A nanobody against a Natronococcus halobacterial output domain-containing protein

Target sequence: MSVSPPSDRLTPIDDAAGRTVYYDADRDTYHVWWTDDGPQSASTALVLAVGAVLETDPAELEALSRRVDPDALDALFSHWARHGLESGRVSFQFARCSVTGYASGEFRIELPDSD

Starting nanobody: DVQLVESGGGLVQAGGSLRVSCAASGRTDSVKTMGWFRQAPGKEREFVAAISLSDGSTYYADSVKGRFTISRDSAKNTVYLQMNSLKPEDTAVYYCAARTRSTLVRVRLSVVYKYWGQGTQVTVSS

Predicted structure:
């Protein structure tokens, strides 16, 4: 199906430093998209997005470097973007959230108490 | 699979008090947070108050803080909204809503609530 069912539609709920934060009501997940031509590295975009989702000052979050090397994450996302790759993902815990980054530049963020 | 039924609405004079209730039935063990929203004629639905059923923590809209109290029964199947010092501006249909997460993160967003009641009318006359 080339068009998502209404249940897959994303609702814009906030802005993280110029980047729209979307919510998926069916999955109870939050989504942002990073692009290589924007003002922020992928790692910075992720930290700002998680701060927005949690309604918490990014400076009060745990350091991303405790979970993943930010330079490696940036290099991976830049590589995907430069080569037009559309498959690939990386998953890790950050700030008690489950984070999945996709080659499309998407970050999916899920809150820790979903179970 | 979760049904929410509001009750206790009615007509009250300004300055008066009213208590509305929301009874949950069905798969109530999946309900982790409950909240109240309201909608006045011609206005958007707005957040009023919420309570986490896991730890009892609460969150209130600024417009009702200090006047309204959300609480739950010991069985956690019913939540209450005690509304004191009512003003004509509080006139609205009050909706109960339920969320399957215990967190109060983003609790003011109507979109995060999976289940909704049909509403109960509260009318505050001057």
């Amino acid at each position: 199906m080339s068009v998502s069912p209404p249940s897959d539609r994303l609702t814009p709920i906030d802005d993280a430093a110029g980047r729209t934060v979307y919510y998926d009501a069916d999955r109870d997940t939050y989504h942002v998209w990073w692009t290589d031509d924007g003002p922020q590295s992928a790692s910075t975009a992720l930290v700002l997005a998680v701060g927005a989702v949690l309604e918490t000052d990014p400076a009060e979050l745990e350091a991303l470097s405790r979970r993943v090397d930010p330079d490696a994450l940036d290099a991976l996302f830049s590589h995907w973007a430069r080569h037009g790759l559309e498959s690939g993902r990386v998953s890790f815990q950050f700030a008690r959230c489950s984070v999945t980054g996709y080659a499309s530049g998407e970050f999916r963020i899920e809150l820790p108490d979903s179970d | 699979d979760v049904q929410l039924v509001e009750s206790g609405g009615g007509l009250v004079q300004a300055g008066g008090s009213l208590r509305v209730s929301c009874a949950a039935s069905g798969r109530t063990d999946s309900v982790k947070t409950m909240g109240w929203f309201r909608q006045a004629p011609g206005k958007e639905r707005e957040f009023v108050a919420a309570i986490s059923l896991s730890d009892g923590s609460t969150y209130y809209a600024d417009s009702v803080k200090g006047r309204f109290t959300i609480s739950r029964d010991s069985a956690k199947n019913t939540v209450y909204l005690q509304m004191n010092s009512l003003k004509p501006e509080d006139t609205a249909v009050y909706y109960c809503a339920a969320r399957t997460r215990s967190t109060l993160v983003r609790v003011r967003l109507s979109v995060v609530y999976k289940y909704w009641g049909q509403g109960t009318q509260v009318t505050v006359s001057s």

The target site mixes acidic residues (D14, D28, E55, E110, D113, D115) with nonpolar and aromatic ones (I13, Y23, Y30, L54, L111). Numbering is sequential along each chain. All replacements are in the nanobody, and in its CDR3 loop unless noted. Structures and binding changes alike are computed, not measured in the lab. Each mutant is made from and compared with the reference, the best design so far.

Q: Mutant 1 carries S102M, T103Y, R106G and R108Y. S102 has no steady contact, T103 grazes target L111, and R106 and R108 form salt bridges with target D14 and E55, respectively. How does predicted binding change?

A: It erodes sharply, and no reliable complex emerges. Losing the arginines' pairing with acidic residues is a likely cause, though no replacement is isolated.

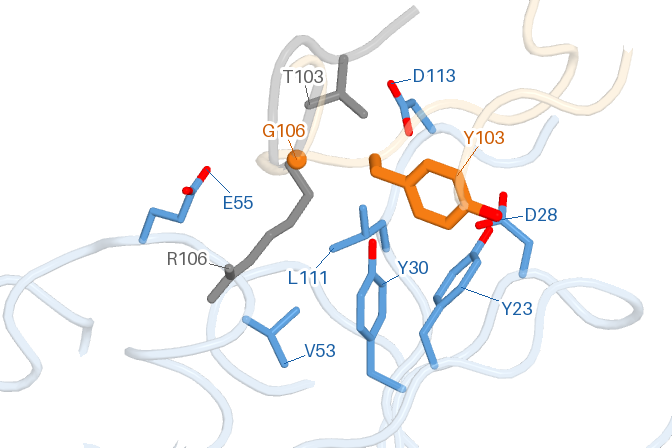
R106G and T103Y overlaid on the reference pose, with old side chains gray, new ones orange, and target residues, including Y30, E55 and L111, blue. Throughout, dashed lines are the polar contacts of just the one model drawn; the description keeps to bonds found in a majority of the models.

Q: Mutant 2 pairs T33I, in CDR1, with T100K. Neither threonine steadily touches the target. Does it gain or lose predicted affinity?

A: It loses predicted affinity. K100 brushes target D115, while nanobody R101 loses its salt bridge to target D113, perhaps a poor trade.

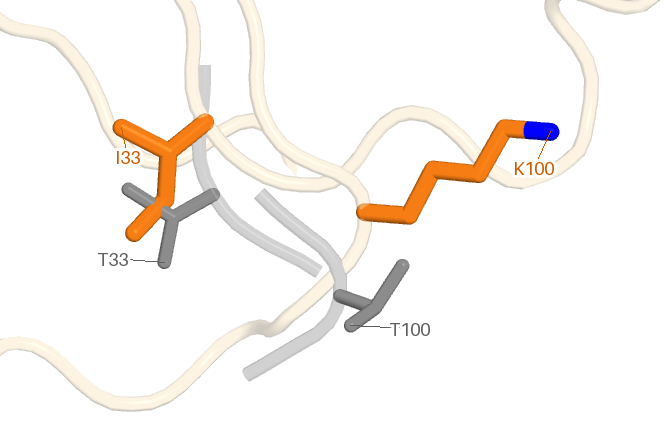
T100K and T33I, with no target residue near enough to draw.

Q: Mutant 3 has T103N and R106V. T103 grazes target L111; R106, besides its salt bridge, lies against target I13, Y30 and E55. Is this a stronger predicted binder than the reference?

A: No, far weaker, with no dependable pose. A short, neutral valine probably cannot match arginine's reach or charge.

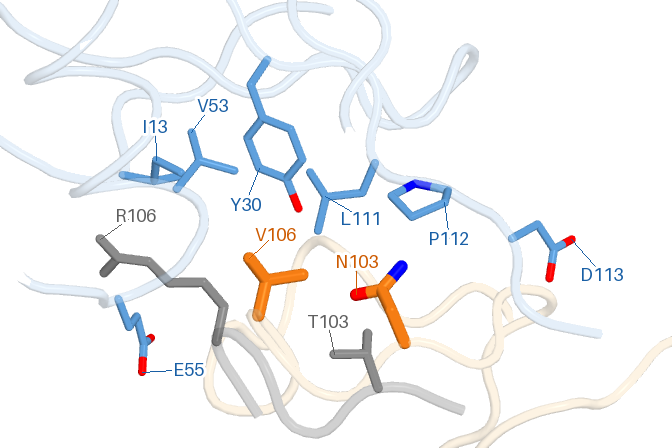
R106V and T103N near target I13, Y30, E55 and L111.

Q: Mutant 4 has R99H and S102L. R99 lightly touches target D28, Y30 and L111; S102 has no steady partner. Would adopting it improve predicted binding?

A: No, it is a large setback, and the binding mode becomes uncertain. The sparse original contacts do not explain the drop.

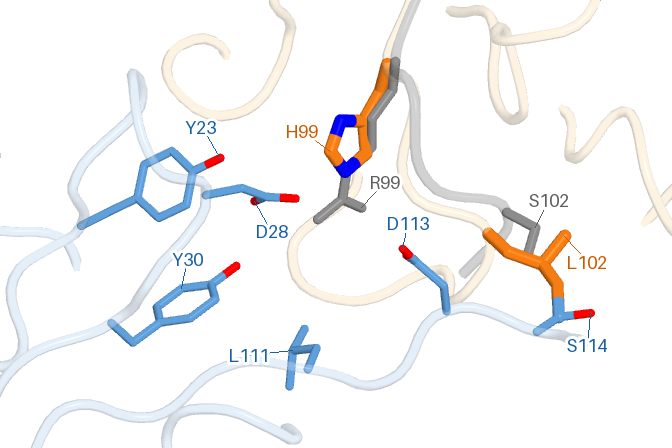
S102L and R99H near target D28, Y30, L111 and S114.

Q: Mutant 5 combines R101S, V105I, R106I and L109Q. R101 pairs with target D28, E110 and D113, and R106 with target D14. V105 rests on target L54 and L111, and L109 on target I13. What happens to modelled binding?

A: It erodes severely, leaving no trustworthy pose. Removing both arginines from an acidic surface seems the likeliest reason.

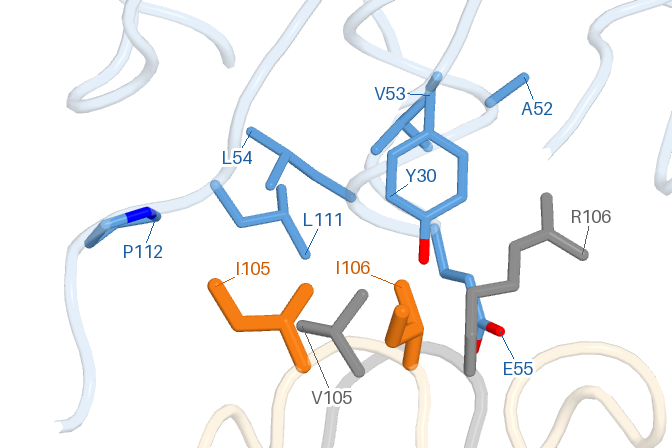
R106I and V105I near target Y30, L54, E55 and L111.

Q: Mutant 6 has L104F and V105I. L104 lacks a steady contact, while V105 sits against target L54 and L111. Is affinity expected to rise or fall?

A: It is expected to rise, and this becomes the reference. I105 keeps valine's partners and F104 skims target E55, although nanobody R101 loses its salt bridge to target D113. Isoleucine may fill the nonpolar patch better, but either replacement could be responsible.

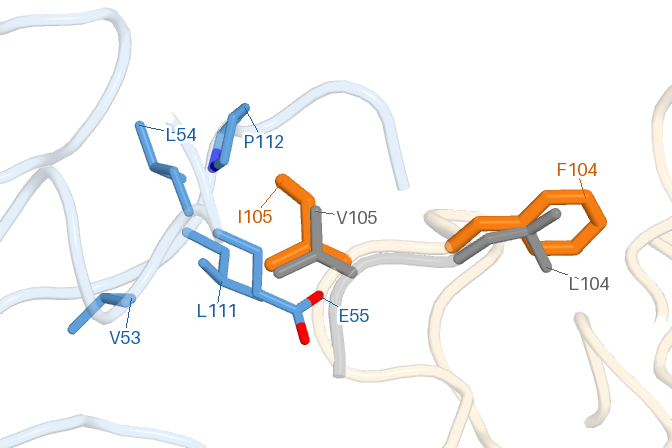
V105I and L104F near target L54, E55 and L111.

Q: Mutant 7 has S102P and L109A. S102 now grazes target S114, and L109 leans on target I13. Is it predicted to bind more strongly?

A: No, much more weakly. P102 has no steady contact, and A109 scarcely reaches target I13. Nanobody R101 and R106 lose hydrogen bonds to the target backbone at P112 and V53, respectively. Proline may distort the loop, and alanine may give up useful packing.

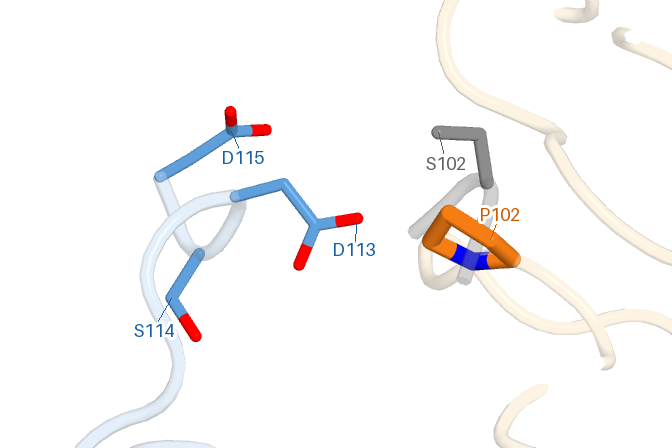
S102P near target D113, S114 and D115.

Q: Mutant 8 carries R101K, T103S, I105L and R108K. R101 pairs with target D28 and hydrogen-bonds to the target backbone. T103 grazes target L111, I105 meets target L54 and L111, and R108 pairs with target E55. Would switching to it improve modelled binding?

A: No, it is a major setback, without a reliable pose. Charge is conserved, so side-chain shape and hydrogen-bond geometry probably matter too.

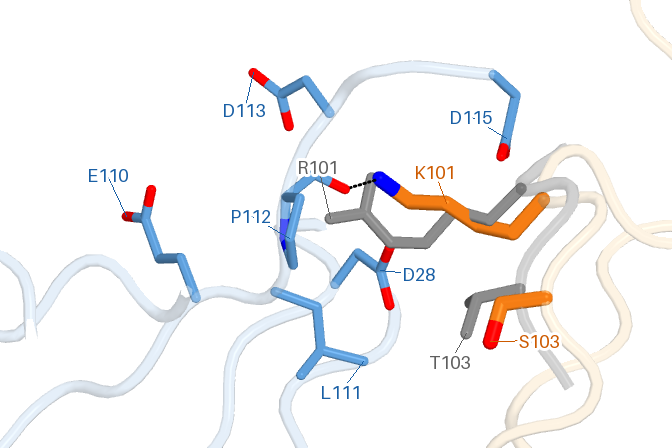
R101K and T103S near target D28, E110, L111 and D113.

Q: Mutant 9 combines R99F, R101Q, S102H and L109I. R99 skims target Y30 and L111, R101 pairs with target D28, S102 brushes target S114, and L109 meets target I13. How does computed binding respond?

A: It erodes greatly, and the nanobody cannot be placed with confidence. Losing positive charge beside the target's acids plausibly contributes.

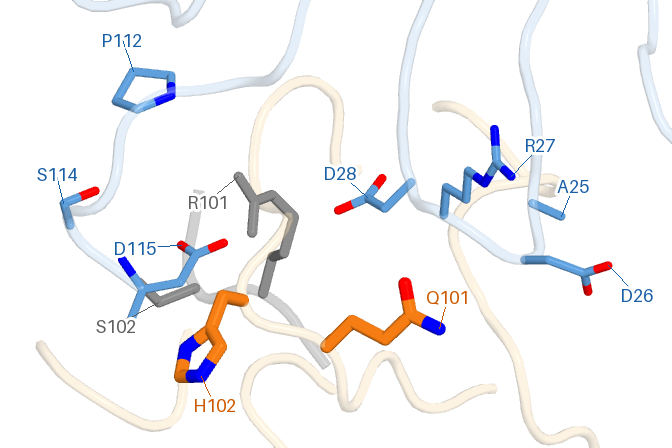
R101Q and S102H overlaid on the reference pose, near target D26, D28 and S114.

Q: Mutant 10 has R101L and R106Y. R101 forms a salt bridge with target D28, and R106 with target D14 and E55. Does it gain or lose modelled affinity?

A: It loses a great deal, with no convincing complex predicted. Leucine and tyrosine offer bulk, which apparently cannot substitute for the salt bridges.

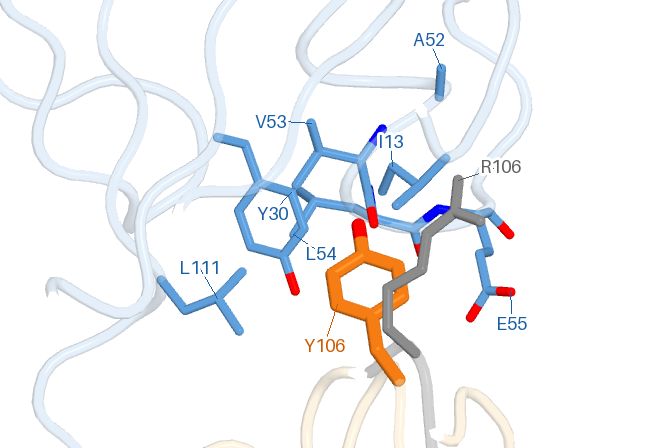
R106Y overlaid on the reference pose, near target I13, Y30 and E55.

Q: Mutant 11 has S102A and L109N. S102 lightly touches target S114, and L109 rests on target I13. Is it a stronger predicted binder?

A: Yes, stronger, and it becomes the reference. A102 grazes target D115, and N109 only brushes target I13. These light contacts do not explain the gain, but leucine appears dispensable at 109.

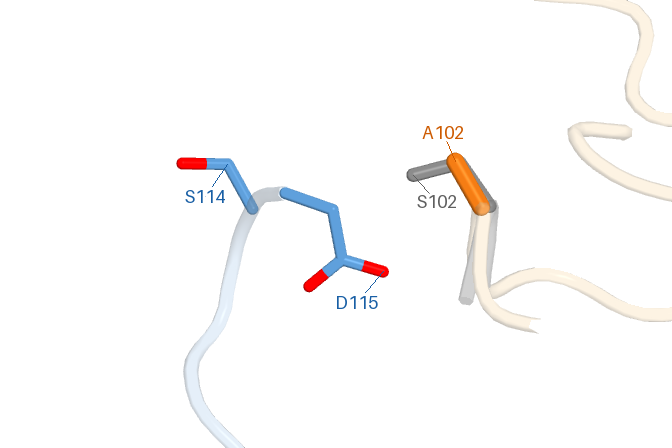
S102A near target S114 and D115.

Q: Mutant 12 combines T33I, in CDR1, with V111L, V112I and Y113M. Nanobody V111 lies against target I13 and Y23, and V112 against target Y23; T33 and Y113 have no steady partners. Would adopting it improve predicted binding?

A: Yes, an improvement, making it the reference. Nanobody L111 meets target T11 and I13, while I112 stays on target Y23. A102 gains a backbone-to-backbone hydrogen bond with target D115, and R101 shifts its packing from target D28 to D113. Larger aliphatic side chains may cover the nonpolar patch better, though no replacement can take sole credit.

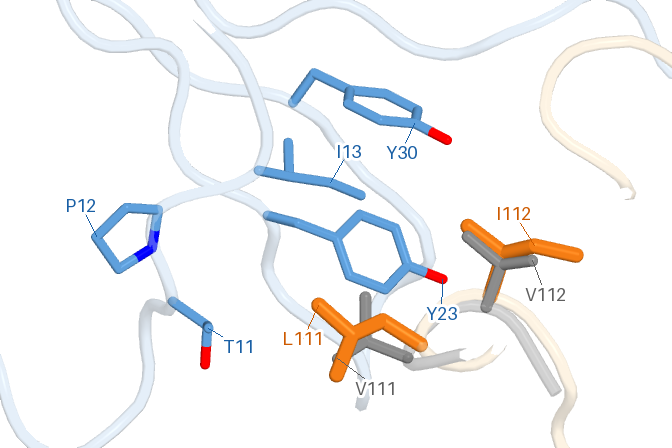
V111L and V112I near target T11, I13 and Y23.

Q: Mutant 13 has A102S and S110P. A102 sits against target S114 and bonds backbone to backbone with target D113 and D115; S110 has no steady contact. What is the predicted effect on binding?

A: It erodes steeply. S102 keeps only the bond to target D113. Serine may fit less well than alanine, or proline may strain the loop.

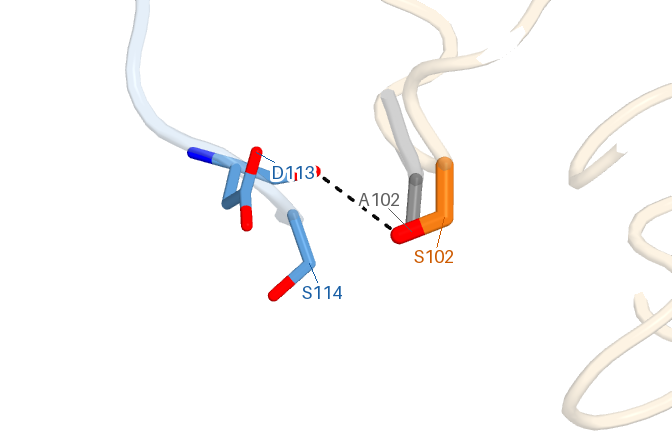
A102S near target D113 and S114.

Q: Mutant 14 has R101F and L111A. R101 pairs with target D28, E110 and D113, and nanobody L111 covers target T11 and I13. Does computed affinity rise or fall?

A: It falls heavily, with no credible pose. Phenylalanine cannot form salt bridges and alanine offers little packing surface, so both may contribute.

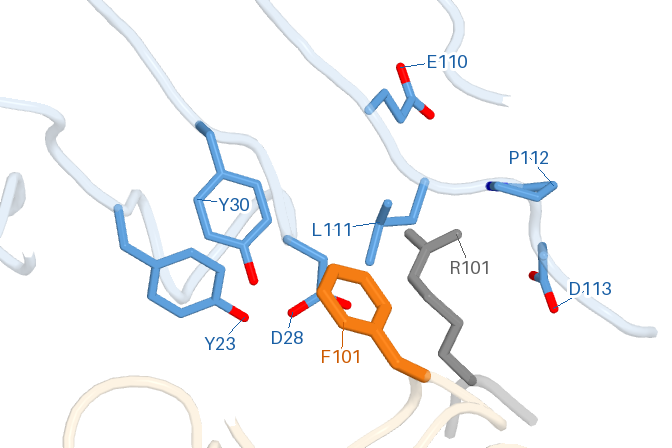
R101F near target D28, E110 and D113.

Q: Mutant 15 restores starting residues through I33T, I105V, N109L and I112V. I33, in CDR1, lacks a steady contact. I105 meets target L54, L111 and P112, N109 meets target I13, and I112 meets target Y23. Is stronger binding predicted?

A: No, far weaker, with an uncertain pose. Smaller side chains at 105 and 112 may loosen packing. The starting design accommodates all four residues, so their effect probably depends on their neighbors.

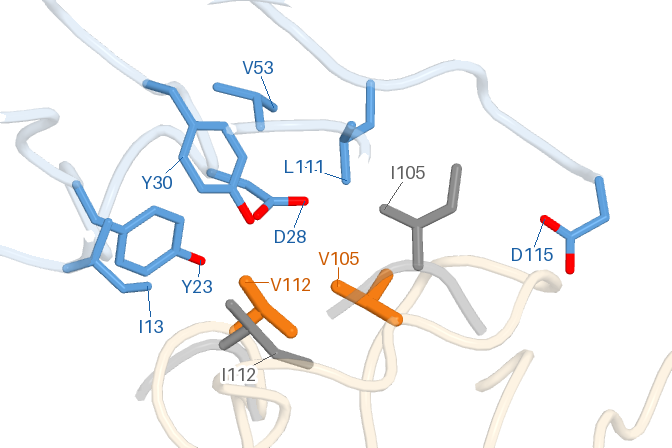
I105V and I112V overlaid on the reference pose, near target I13, Y23 and L111.

Q: Mutant 16 has F104M and N109H. The F104 backbone hydrogen-bonds to target D115, and N109 rests on target I13. Would it improve on the reference's predicted binding?

A: No, it is a setback. M104 keeps the backbone bond, but H109 only skims target I13 and E55. Nanobody T103 gains packing against target S114, while A102 loses its bond to target D115, suggesting a less favorable seating of the loop.

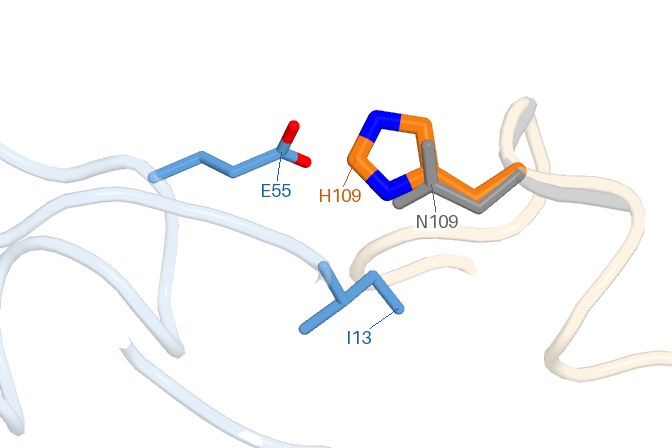
N109H near target I13 and E55.

Mutant 12 is the best design overall, with far better predicted binding than the start and a confidently modelled interface. It carries T33I, S102A, L104F, V105I, L109N, V111L, V112I and Y113M.

Final sequence: DVQLVESGGGLVQAGGSLRVSCAASGRTDSVKIMGWFRQAPGKEREFVAAISLSDGSTYYADSVKGRFTISRDSAKNTVYLQMNSLKPEDTAVYYCAARTRATFIRVRNSLIMKYWGQGTQVTVSS

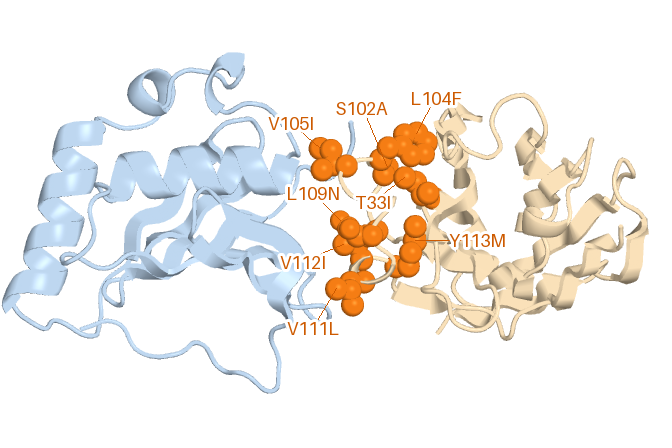
The final complex, with the target pale blue, the nanobody pale orange, and side chains that differ from the start as orange spheres.

The predictions favor arginine at nanobody positions 101 and 106. R101 pairs with target D28, E110 and D113, R106 pairs with target D14, and both hydrogen-bond to the target backbone. Every mutant replacing either fares far worse, although neither is replaced alone.

They also favor sizeable aliphatic side chains: isoleucine at 105 against target L54, L111 and P112, leucine at 111 against target T11 and I13, and isoleucine at 112 against target Y23. A small alanine at 102 appears to suit backbone pairing with the target's acidic tail. The best design also has phenylalanine at 104 and asparagine at 109, though their separate contributions are unknown.

On the evidence of these combined replacements, the predictions argue against removing either key arginine, shrinking the side chains at 105, 111 and 112, putting bulk at 102, or introducing proline at 102 or 110.